# Minibinder design against a Moraxellaceae antitermination protein

The target is an antitermination protein from Moraxellaceae, possibly a single domain of it.

Target sequence: MGTDKRLHVLQVVNWKRFSAADWVIQYGVWLNTPTYGQAGAGGGDSSPLAVMIDKADTKKVRQATPIRPDLQINDIEARAVSKVLQEMLARIDLDESRCAWYLILRYEHEWTDKALSIMEQCTIPAARKKQKKALEYFKKRTGCL

Starting binder: SLKEILSKLSNKERIKLAIIFYKLWEEAAKAYNKNKDDEDIKEIVEDLRDILSIIFKAVKIDQ

Modelled complex:
């Protein structure tokens, strides 16, 4: 795909820090990290970021310190990952749009390969293939490892 | 709000909604791809995408 104004903004992020899988894993960790007094992250529109803020609540007692990989990305990087996934969802190419949902379901919502296979009405190995394909779309958009 | 409605549903009902709205989103996206200058279809795709984000967040998957 050609140059998009949103891709220009994403060039501020050093995508070579991580592989596609690591980027989406880190995004999932960031989504589940307690908010330390920061409000208003994300817009008032229907972005995945706005949904994340609504879900998290301002009181994080039950979610404090879950066992996860250490968070290694900042808010700017997390928002950039969100923006890439949002742009994949908006693509005219339905295959890429589905791939965005596969990444969101797998890494943000922690859906299993089995759950994804049920929704897609496919086998578990096929669901794994779809996730691998989704990571390749993400890599193509960002140039990450 | 949609979050309040979802909170009153069982997880089984939430999964059913997720599947229904995913299929609706898929059909709307196909229609948009066939007529890319249709702003009404575009709005439907965007609305369904937003609804799905909320529903998926409410679904609990334990295998």
């Amino acid at each position: 795909m050609g140059t998009d104004k949103r891709l220009h903004v994403l060039q501020v992020v050093n995508w070579k820090r991580f592989s596609a899988a690591d980027w989406v894993i880190q995004y999932g960790v960031w989504l589940n990290t307690p908010t330390y007094g920061q409000a208003g992250a994300g817009g008032g529109d229907s972005s995945p970021l706005a949904v994340m803020i609504d879900k998290a609540d301002t009181k994080k007692v039950r979610q404090a310190t879950p066992i996860r990989p250490d968070l290694q990305i900042n808010d700017i990087e997390a928002r950039a990952v969100s923006k890439v996934l949002q742009e994949m969802l908006a693509r005219i190419d339905l295959d890429e749009s589905r791939c965005a949902w596969y990444l969101i379901l797998r890494y943000e919502h922690e859906w299993t390969d089995k759950a994804l296979s049920i929704m897609e009405q496919c086998t578990i190995p096929a669901a794994r293939k779809k996730q691998k394909k989704a990571l390749e779309y993400f890599k193509k958009r960002t140039g990450c490892l | 709000s949609l979050k309040e409605i979802l909170s009153k549903l069982s997880n089984k009902e939430r999964i059913k909604l997720a599947i229904i709205f995913y299929k609706l989103w898929e059909e709307a996206a196909k229609a948009y791809n066939k007529n890319k200058d249709d702003e009404d279809i575009k709005e439907i795709v965007e609305d369904l995408r937003d609804i799905l984000s909320i529903i998926f967040k409410a679904v609990k998957i334990d295998q």

All structures and binding changes described here are computational predictions, unconfirmed by measurement.

1. The binder mutations p.Trp25Thr and p.Lys30Ile are together computed to be strongly unfavorable. In the starting design, Trp25 lies against target Leu94, Ser97, Arg98 and Trp101, and Lys30 touches Leu94, both from binder helix 2. The mutant cannot be placed reliably on the target. Losing the broad indole ring is a plausible cause, though neither mutation is tested alone. The starting design remains the reference.

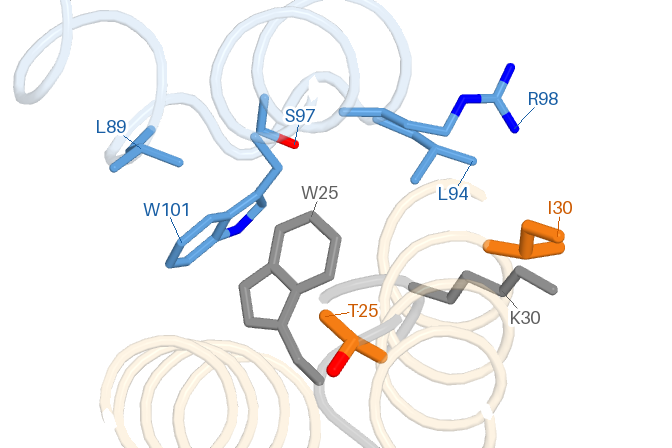
Binder p.Trp25Thr and p.Lys30Ile near target Leu94, Ser97, Arg98 and Trp101, with old side chains gray, new ones orange and target residues blue. These views use one predicted model apiece and draw its polar contacts as dashes; a bond that most other predictions lack is treated as absent in the text.

2. With p.Lys3Glu and p.Ile61Thr, predicted binding is essentially unchanged. Position 3, in helix 1, makes no lasting target contact either way. In the binder's tail, Thr61 keeps the isoleucine's contact with target Trp111 and adds a hydrogen bond to the Glu110 backbone, without evident benefit. Neither mutation is kept.

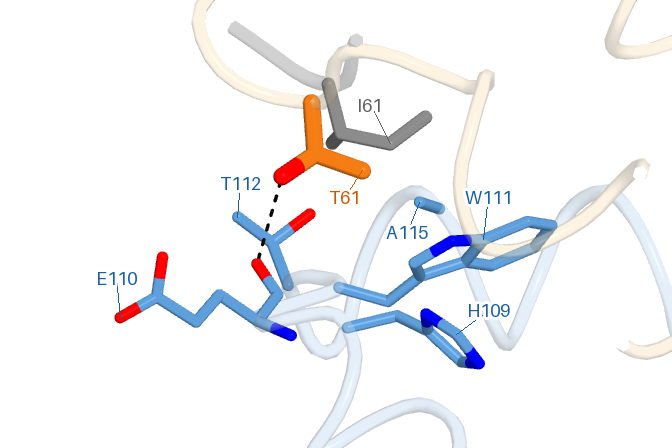
Binder p.Ile61Thr near target Glu110 and Trp111.

3. The mutation p.Ile15Met is predicted to stabilize the complex greatly. Ile15, in helix 2, has no persistent contact, whereas methionine reaches target Trp111, Ile118 and Met119. Its longer, flexible chain probably covers a hydrophobic patch that branched isoleucine cannot reach. Binder Arg49 also picks up target Ala90. This mutant becomes the reference.

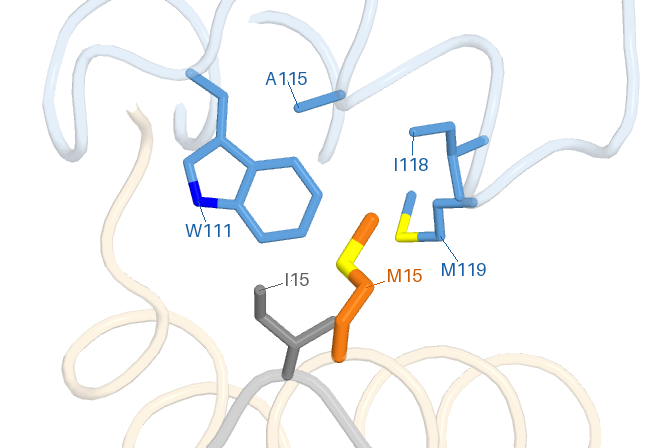
Binder p.Ile15Met near target Trp111, Ile118 and Met119.

4. A mutant combining p.Ala29His and p.Ile61Thr is more likely to bind, by the model. Ala29, in helix 2, only grazes target Leu94; histidine meets Ile92, Leu94 and Ser97 and hydrogen-bonds to the Arg91 backbone. Thr61 again bonds to the Glu110 backbone, while giving up Thr112. Binder Phe56 gains a backbone hydrogen bond to target Trp111, and Met15 loses target Met119. The neutral mutant 2 hints that histidine contributes more. Both mutations enter the reference.

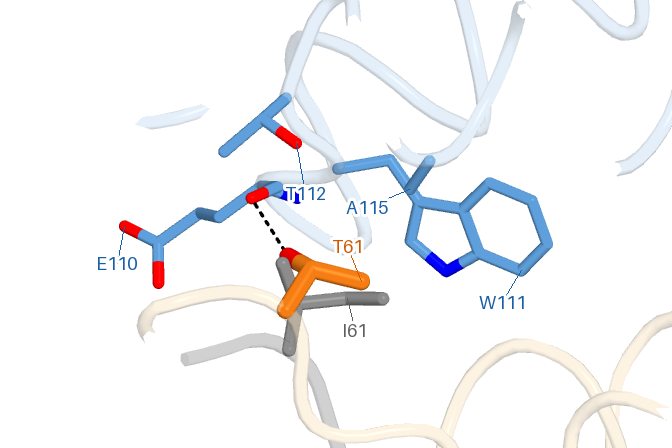
Binder p.Ile61Thr near target Glu110, Trp111, Thr112 and Ala115.

5. Pairing p.Met15Phe with p.Tyr22Asp is predicted to destabilize the complex severely. Phe15 retains the methionine's partners, target Trp111, Ala115 and Ile118. In helix 2, Tyr22 rests on target Trp101, Met119 and Glu120 and hydrogen-bonds to Glu120. Aspartate forms a salt bridge with Arg98, but loses Trp101 and puts a negative charge beside Glu120. Position 22 is therefore the likelier culprit. The reference stands.

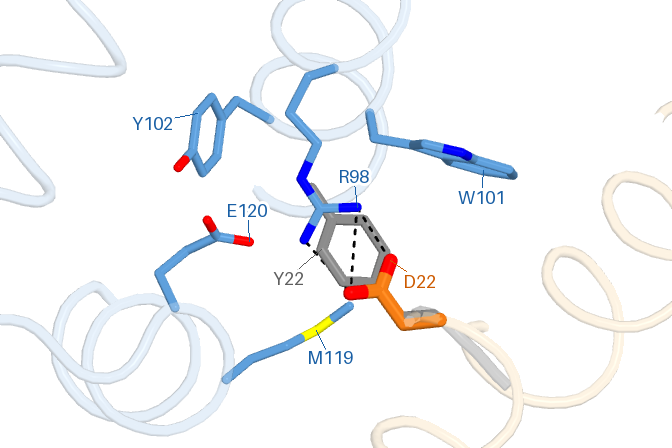
Binder p.Tyr22Asp near target Arg98, Trp101, Met119 and Glu120.

6. The reversion p.His29Ala is computed to be unfavorable. The hydrogen bond to the target's Arg91 backbone disappears, along with the contacts to Ile92 and Ser97, leaving a faint touch on Leu94. Because Thr61 is still present, this isolates a contribution from histidine, which stays in the reference.

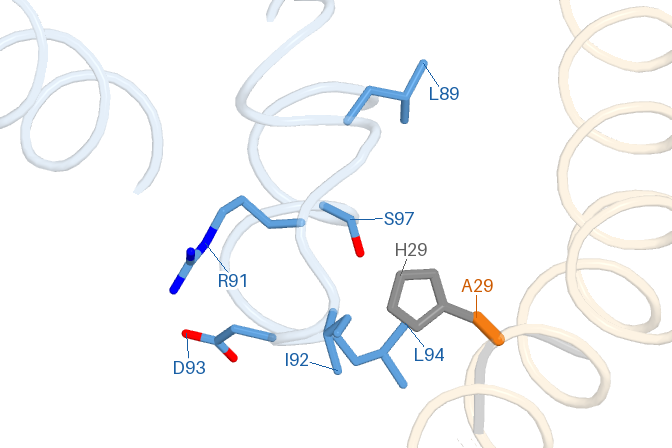
Binder p.His29Ala near target Arg91, Ile92, Leu94 and Ser97.

7. With p.Met15Gln and p.Tyr22Phe, the binder is less likely to bind, by the model. Polar Gln15 keeps target Ile118 but loses Trp111 and Ala115. Phe22 still covers Trp101 and Met119 and adds Arg98, but has no hydroxyl to bond with Glu120. Either loss could account for the decline, and both mutations are dropped.

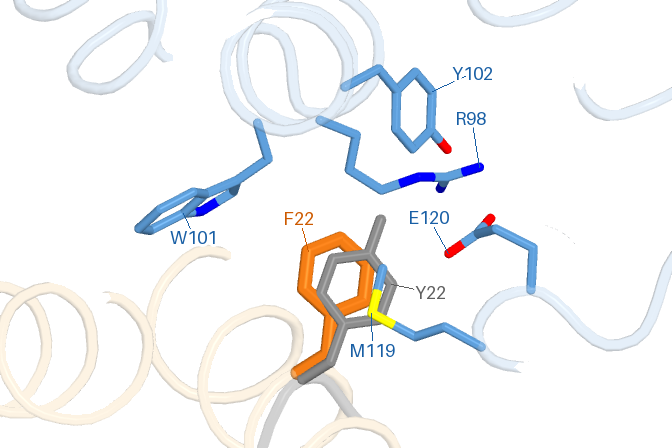
Binder p.Tyr22Phe near target Arg98, Trp101, Met119 and Glu120.

8. The mutation p.Asn35Asp is computed to be neutral. This binder loop position has no regular target contact as either residue, so the added charge presumably faces solvent. The reference keeps asparagine.

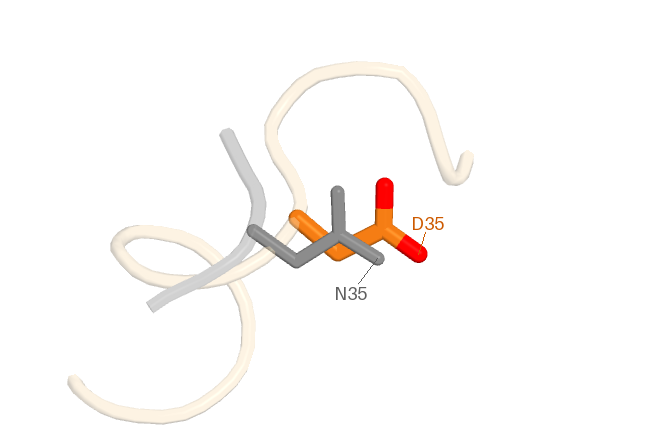
Binder p.Asn35Asp, with no target residue close enough to be drawn.

9. The model predicts that p.His29Tyr destabilizes the complex. Tyrosine preserves the histidine's contacts with target Arg91, Ile92, Leu94 and Ser97, and adds hydrogen bonds to Ser97 and the Ala90 backbone. These contacts do not explain the result, although the larger ring might fit the target loop less comfortably. His29 is retained.

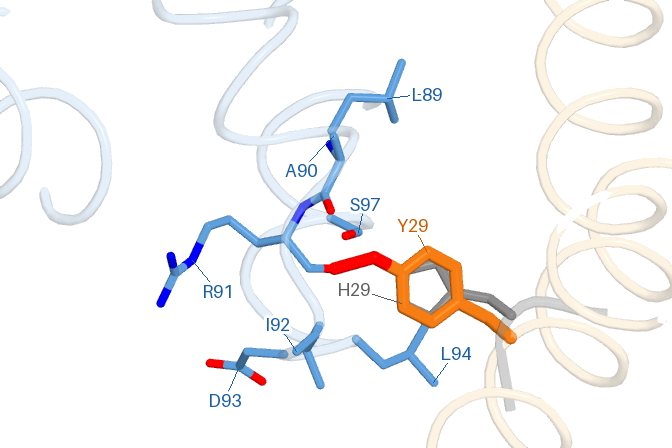
Binder p.His29Tyr near target Ala90, Arg91, Ile92, Leu94 and Ser97.

10. Together, p.Tyr22Trp and p.Asn33Glu are computed to be favorable. Trp22 keeps the tyrosine's contacts, including the hydrogen bond to target Glu120, and extends to Arg98 and Tyr102; indole offers a wider surface while remaining a donor. At the end of helix 2, Glu33 trades the asparagine's bond to the Ile92 backbone for one to the Leu94 backbone, despite the nearby negative charge of Asp93. Binder His29 now bonds to the Ile92 backbone, but no longer packs against Ile92 or Ser97. The gain cannot be assigned to one mutation, and both join the reference.

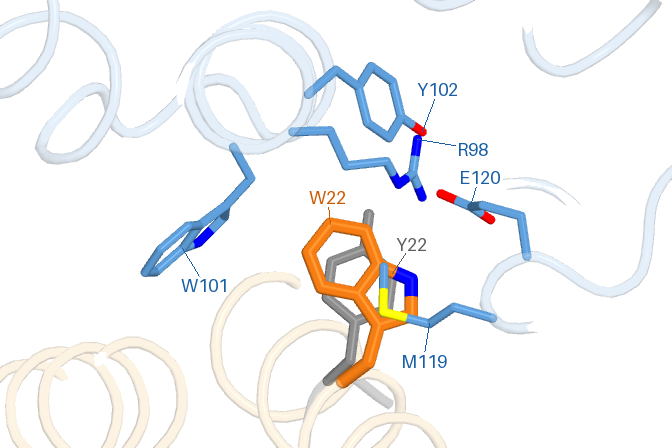
Binder p.Tyr22Trp near target Arg98, Trp101, Tyr102, Met119 and Glu120.

11. Predicted binding hardly moves with p.Glu26Tyr and p.Tyr32Trp, both in helix 2. Glu26 forms a salt bridge with target Arg98 but lies near the like-charged Glu120. Tyrosine removes both interactions and rests on Leu94 and Arg98. Trp32 adds target Arg91 to the existing Ile92 contact. The salt bridge appears replaceable, and the reference is unchanged.

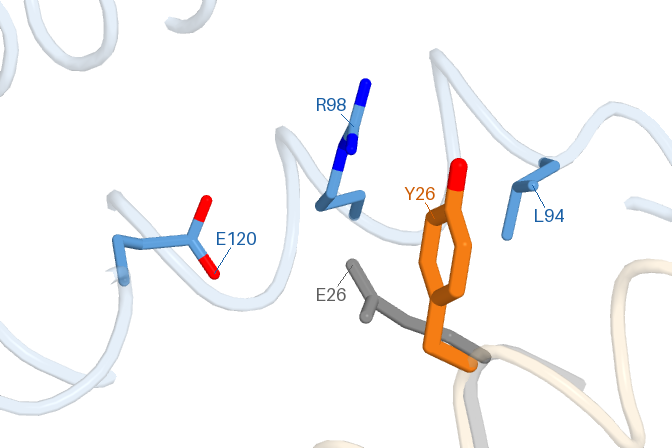
Binder p.Glu26Tyr near target Leu94, Arg98 and Glu120.

12. The pair p.Glu26Arg and p.Ser53Ala is predicted neither to stabilize nor to destabilize the complex. Arg26 swaps the glutamate's relationships, pairing with target Glu120 and facing the positive Arg98, so attraction and repulsion may roughly cancel for either charge. Position 53, in helix 3, only brushes target Trp101 and His109 before and after. Neither mutation is adopted.

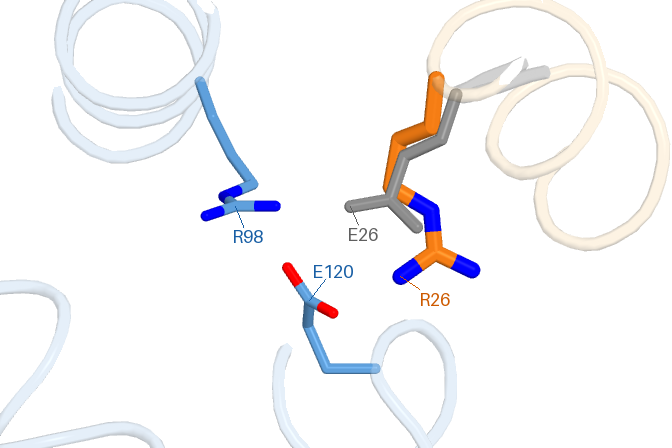
Binder p.Glu26Arg near target Arg98 and Glu120.

13. By the model, p.Lys57Gln leaves the binder about as likely to bind. Both side chains lean on target His109 from helix 3, suggesting that this contact needs no positive charge. Lys57 stays.

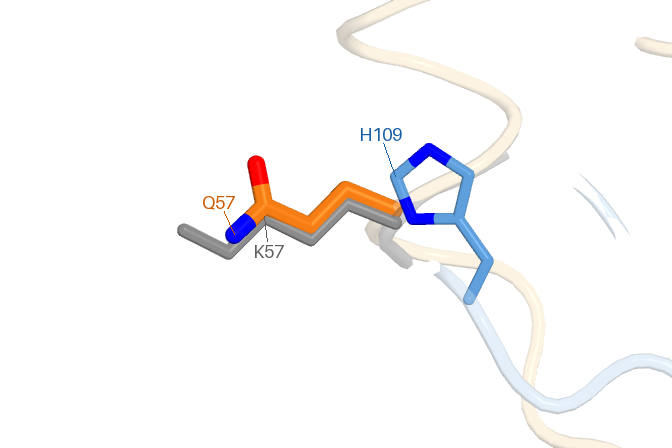
Binder p.Lys57Gln near target His109.

14. A mutant carrying p.His29Leu and p.Leu52Ser is much less likely to bind, by the model. Leu29 touches target Ile92 and Leu94, but cannot make the histidine's hydrogen bonds to the Arg91 and Ile92 backbone. In helix 3, small, polar Ser52 nearly loses the leucine's contact with target Trp101, and binder Phe56 loses target His109. Both the polar anchoring and the hydrophobic cover may matter. The reference stands.

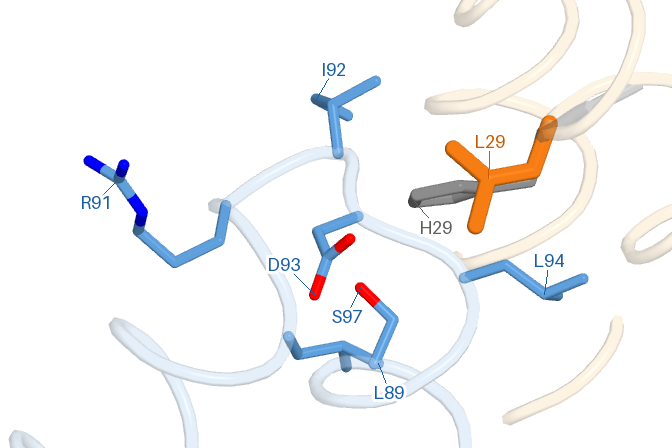
Binder p.His29Leu near target Arg91, Ile92 and Leu94.

15. The computed effect of p.Lys36Tyr is negligible. From the binder loop after helix 2, either residue touches only target Ile92, so the ring finds no new partner. It is not carried forward.

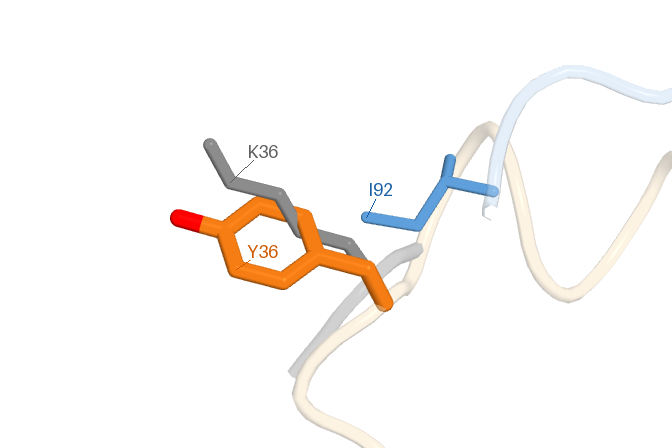
Binder p.Lys36Tyr near target Ile92.

16. In combination, p.Tyr32Gln and p.Phe56Tyr are computed to be unfavorable. Gln32 still touches target Ile92. In helix 3, Tyr56 keeps the phenylalanine's contacts with Trp101, Leu105, His109, Trp111 and Met119, so the contacts offer no clear explanation. A hydroxyl may be costly in this largely nonpolar pocket, or glutamine may cover Ile92 less well than a ring. Both are discarded.

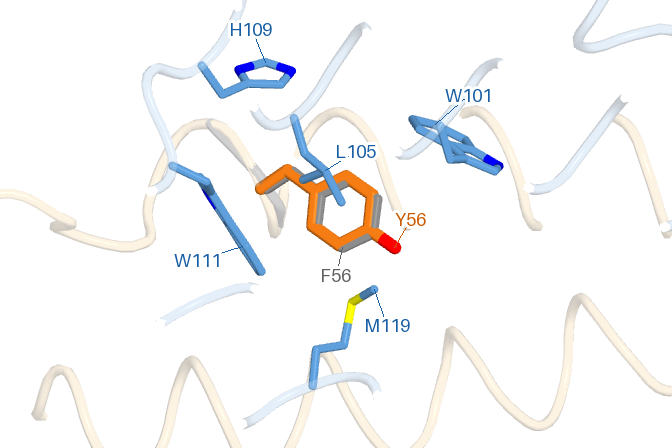
Binder p.Phe56Tyr near target Trp101, Leu105, His109, Trp111 and Met119.

17. With p.Val59Tyr, the predicted stability of the complex stays about level. Valine in the binder's tail already touches target Trp111, and tyrosine adds Ala115. Extra bulk at this edge seems to bring little, and the reference keeps Val59.

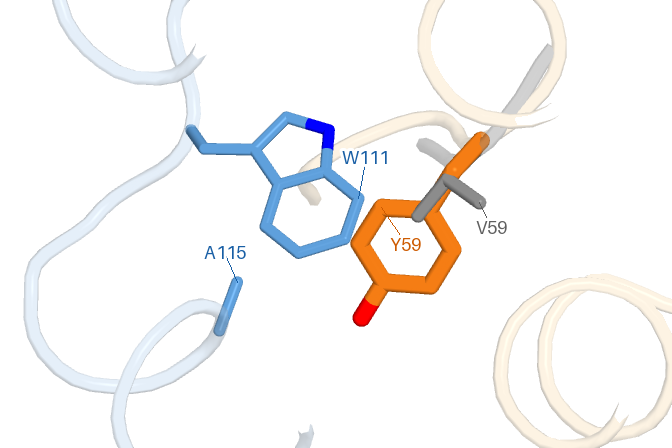
Binder p.Val59Tyr near target Trp111 and Ala115.

18. The mutations p.Trp25Leu and p.Arg49Tyr are predicted to destabilize the complex sharply. Leu25 gives up target Leu94, Ser97 and Arg98 and scarcely reaches Trp101. Tyr49, in helix 3, reproduces the arginine's contacts with target Leu89 and Trp101, including the bond to the Leu89 backbone. Binder His29 also loses its bond to target Arg91. As in mutant 1, the missing tryptophan is the probable cause, though it is not isolated. The reference holds.

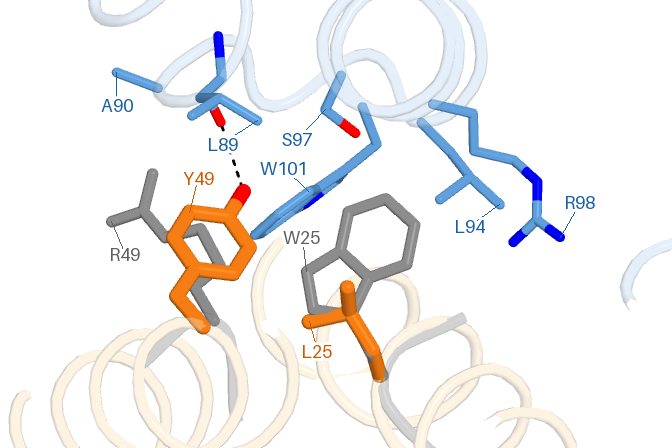
Binder p.Trp25Leu and p.Arg49Tyr near target Leu89, Leu94, Ser97, Arg98 and Trp101.

19. The charge reversal p.Lys30Glu is computed to make little difference. Contact with target Leu94 fades, while binder Glu33 gains a contact with target Asp93. This tolerance further points to position 25 as the problem in mutant 1. Lys30 is kept.

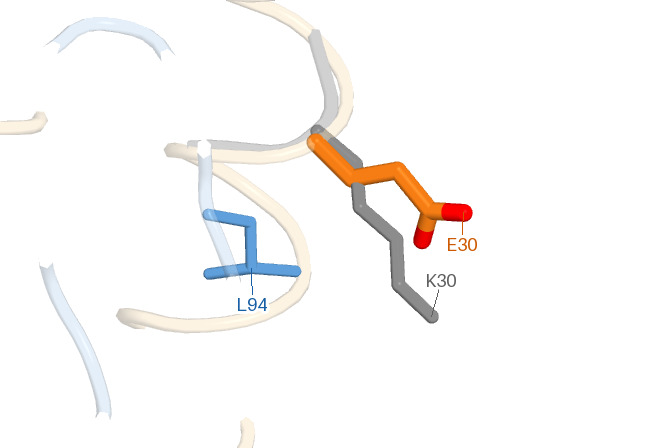
Binder p.Lys30Glu near target Leu94.

The best design is mutant 10, which carries p.Ile15Met, p.Tyr22Trp, p.Ala29His, p.Asn33Glu and p.Ile61Thr. Its interface is modelled with confidence, and it is predicted to be far more likely to bind than the starting design.

Final binder: SLKEILSKLSNKERMKLAIIFWKLWEEAHKAYEKNKDDEDIKEIVEDLRDILSIIFKAVKTDQ

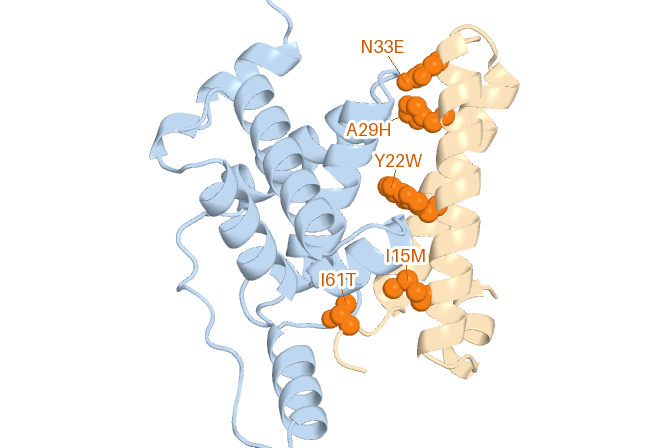
The final complex, with the target pale blue, the binder pale orange and side chains that differ from the start shown as orange spheres.

The predictions favor broad hydrophobic cover around target Trp101, supplied by binder Trp22, Trp25, Leu52 and Phe56. Position 25 appears to need a large ring, and position 22 a ring that can also donate a hydrogen bond to target Glu120. On one flank, a long, nonpolar methionine at 15 suits the patch around target Trp111 and Ile118. On the other, histidine at 29 bonds to the target backbone at Arg91 and Ile92; alanine and tyrosine are each computed to be less favorable there. Glu33 and Thr61 add backbone hydrogen bonds, but their separate value is unproven.

The predictions argue against shrinking positions 25 or 52, placing an acid at 22, or adding polarity at 15 or 56, although each of these warnings rests on paired mutations. Binder positions 26, 30, 35, 36, 57 and 59 tolerate the changes tried without predicted gain, and extra contacts or a new salt bridge are not enough by themselves to improve modelled binding.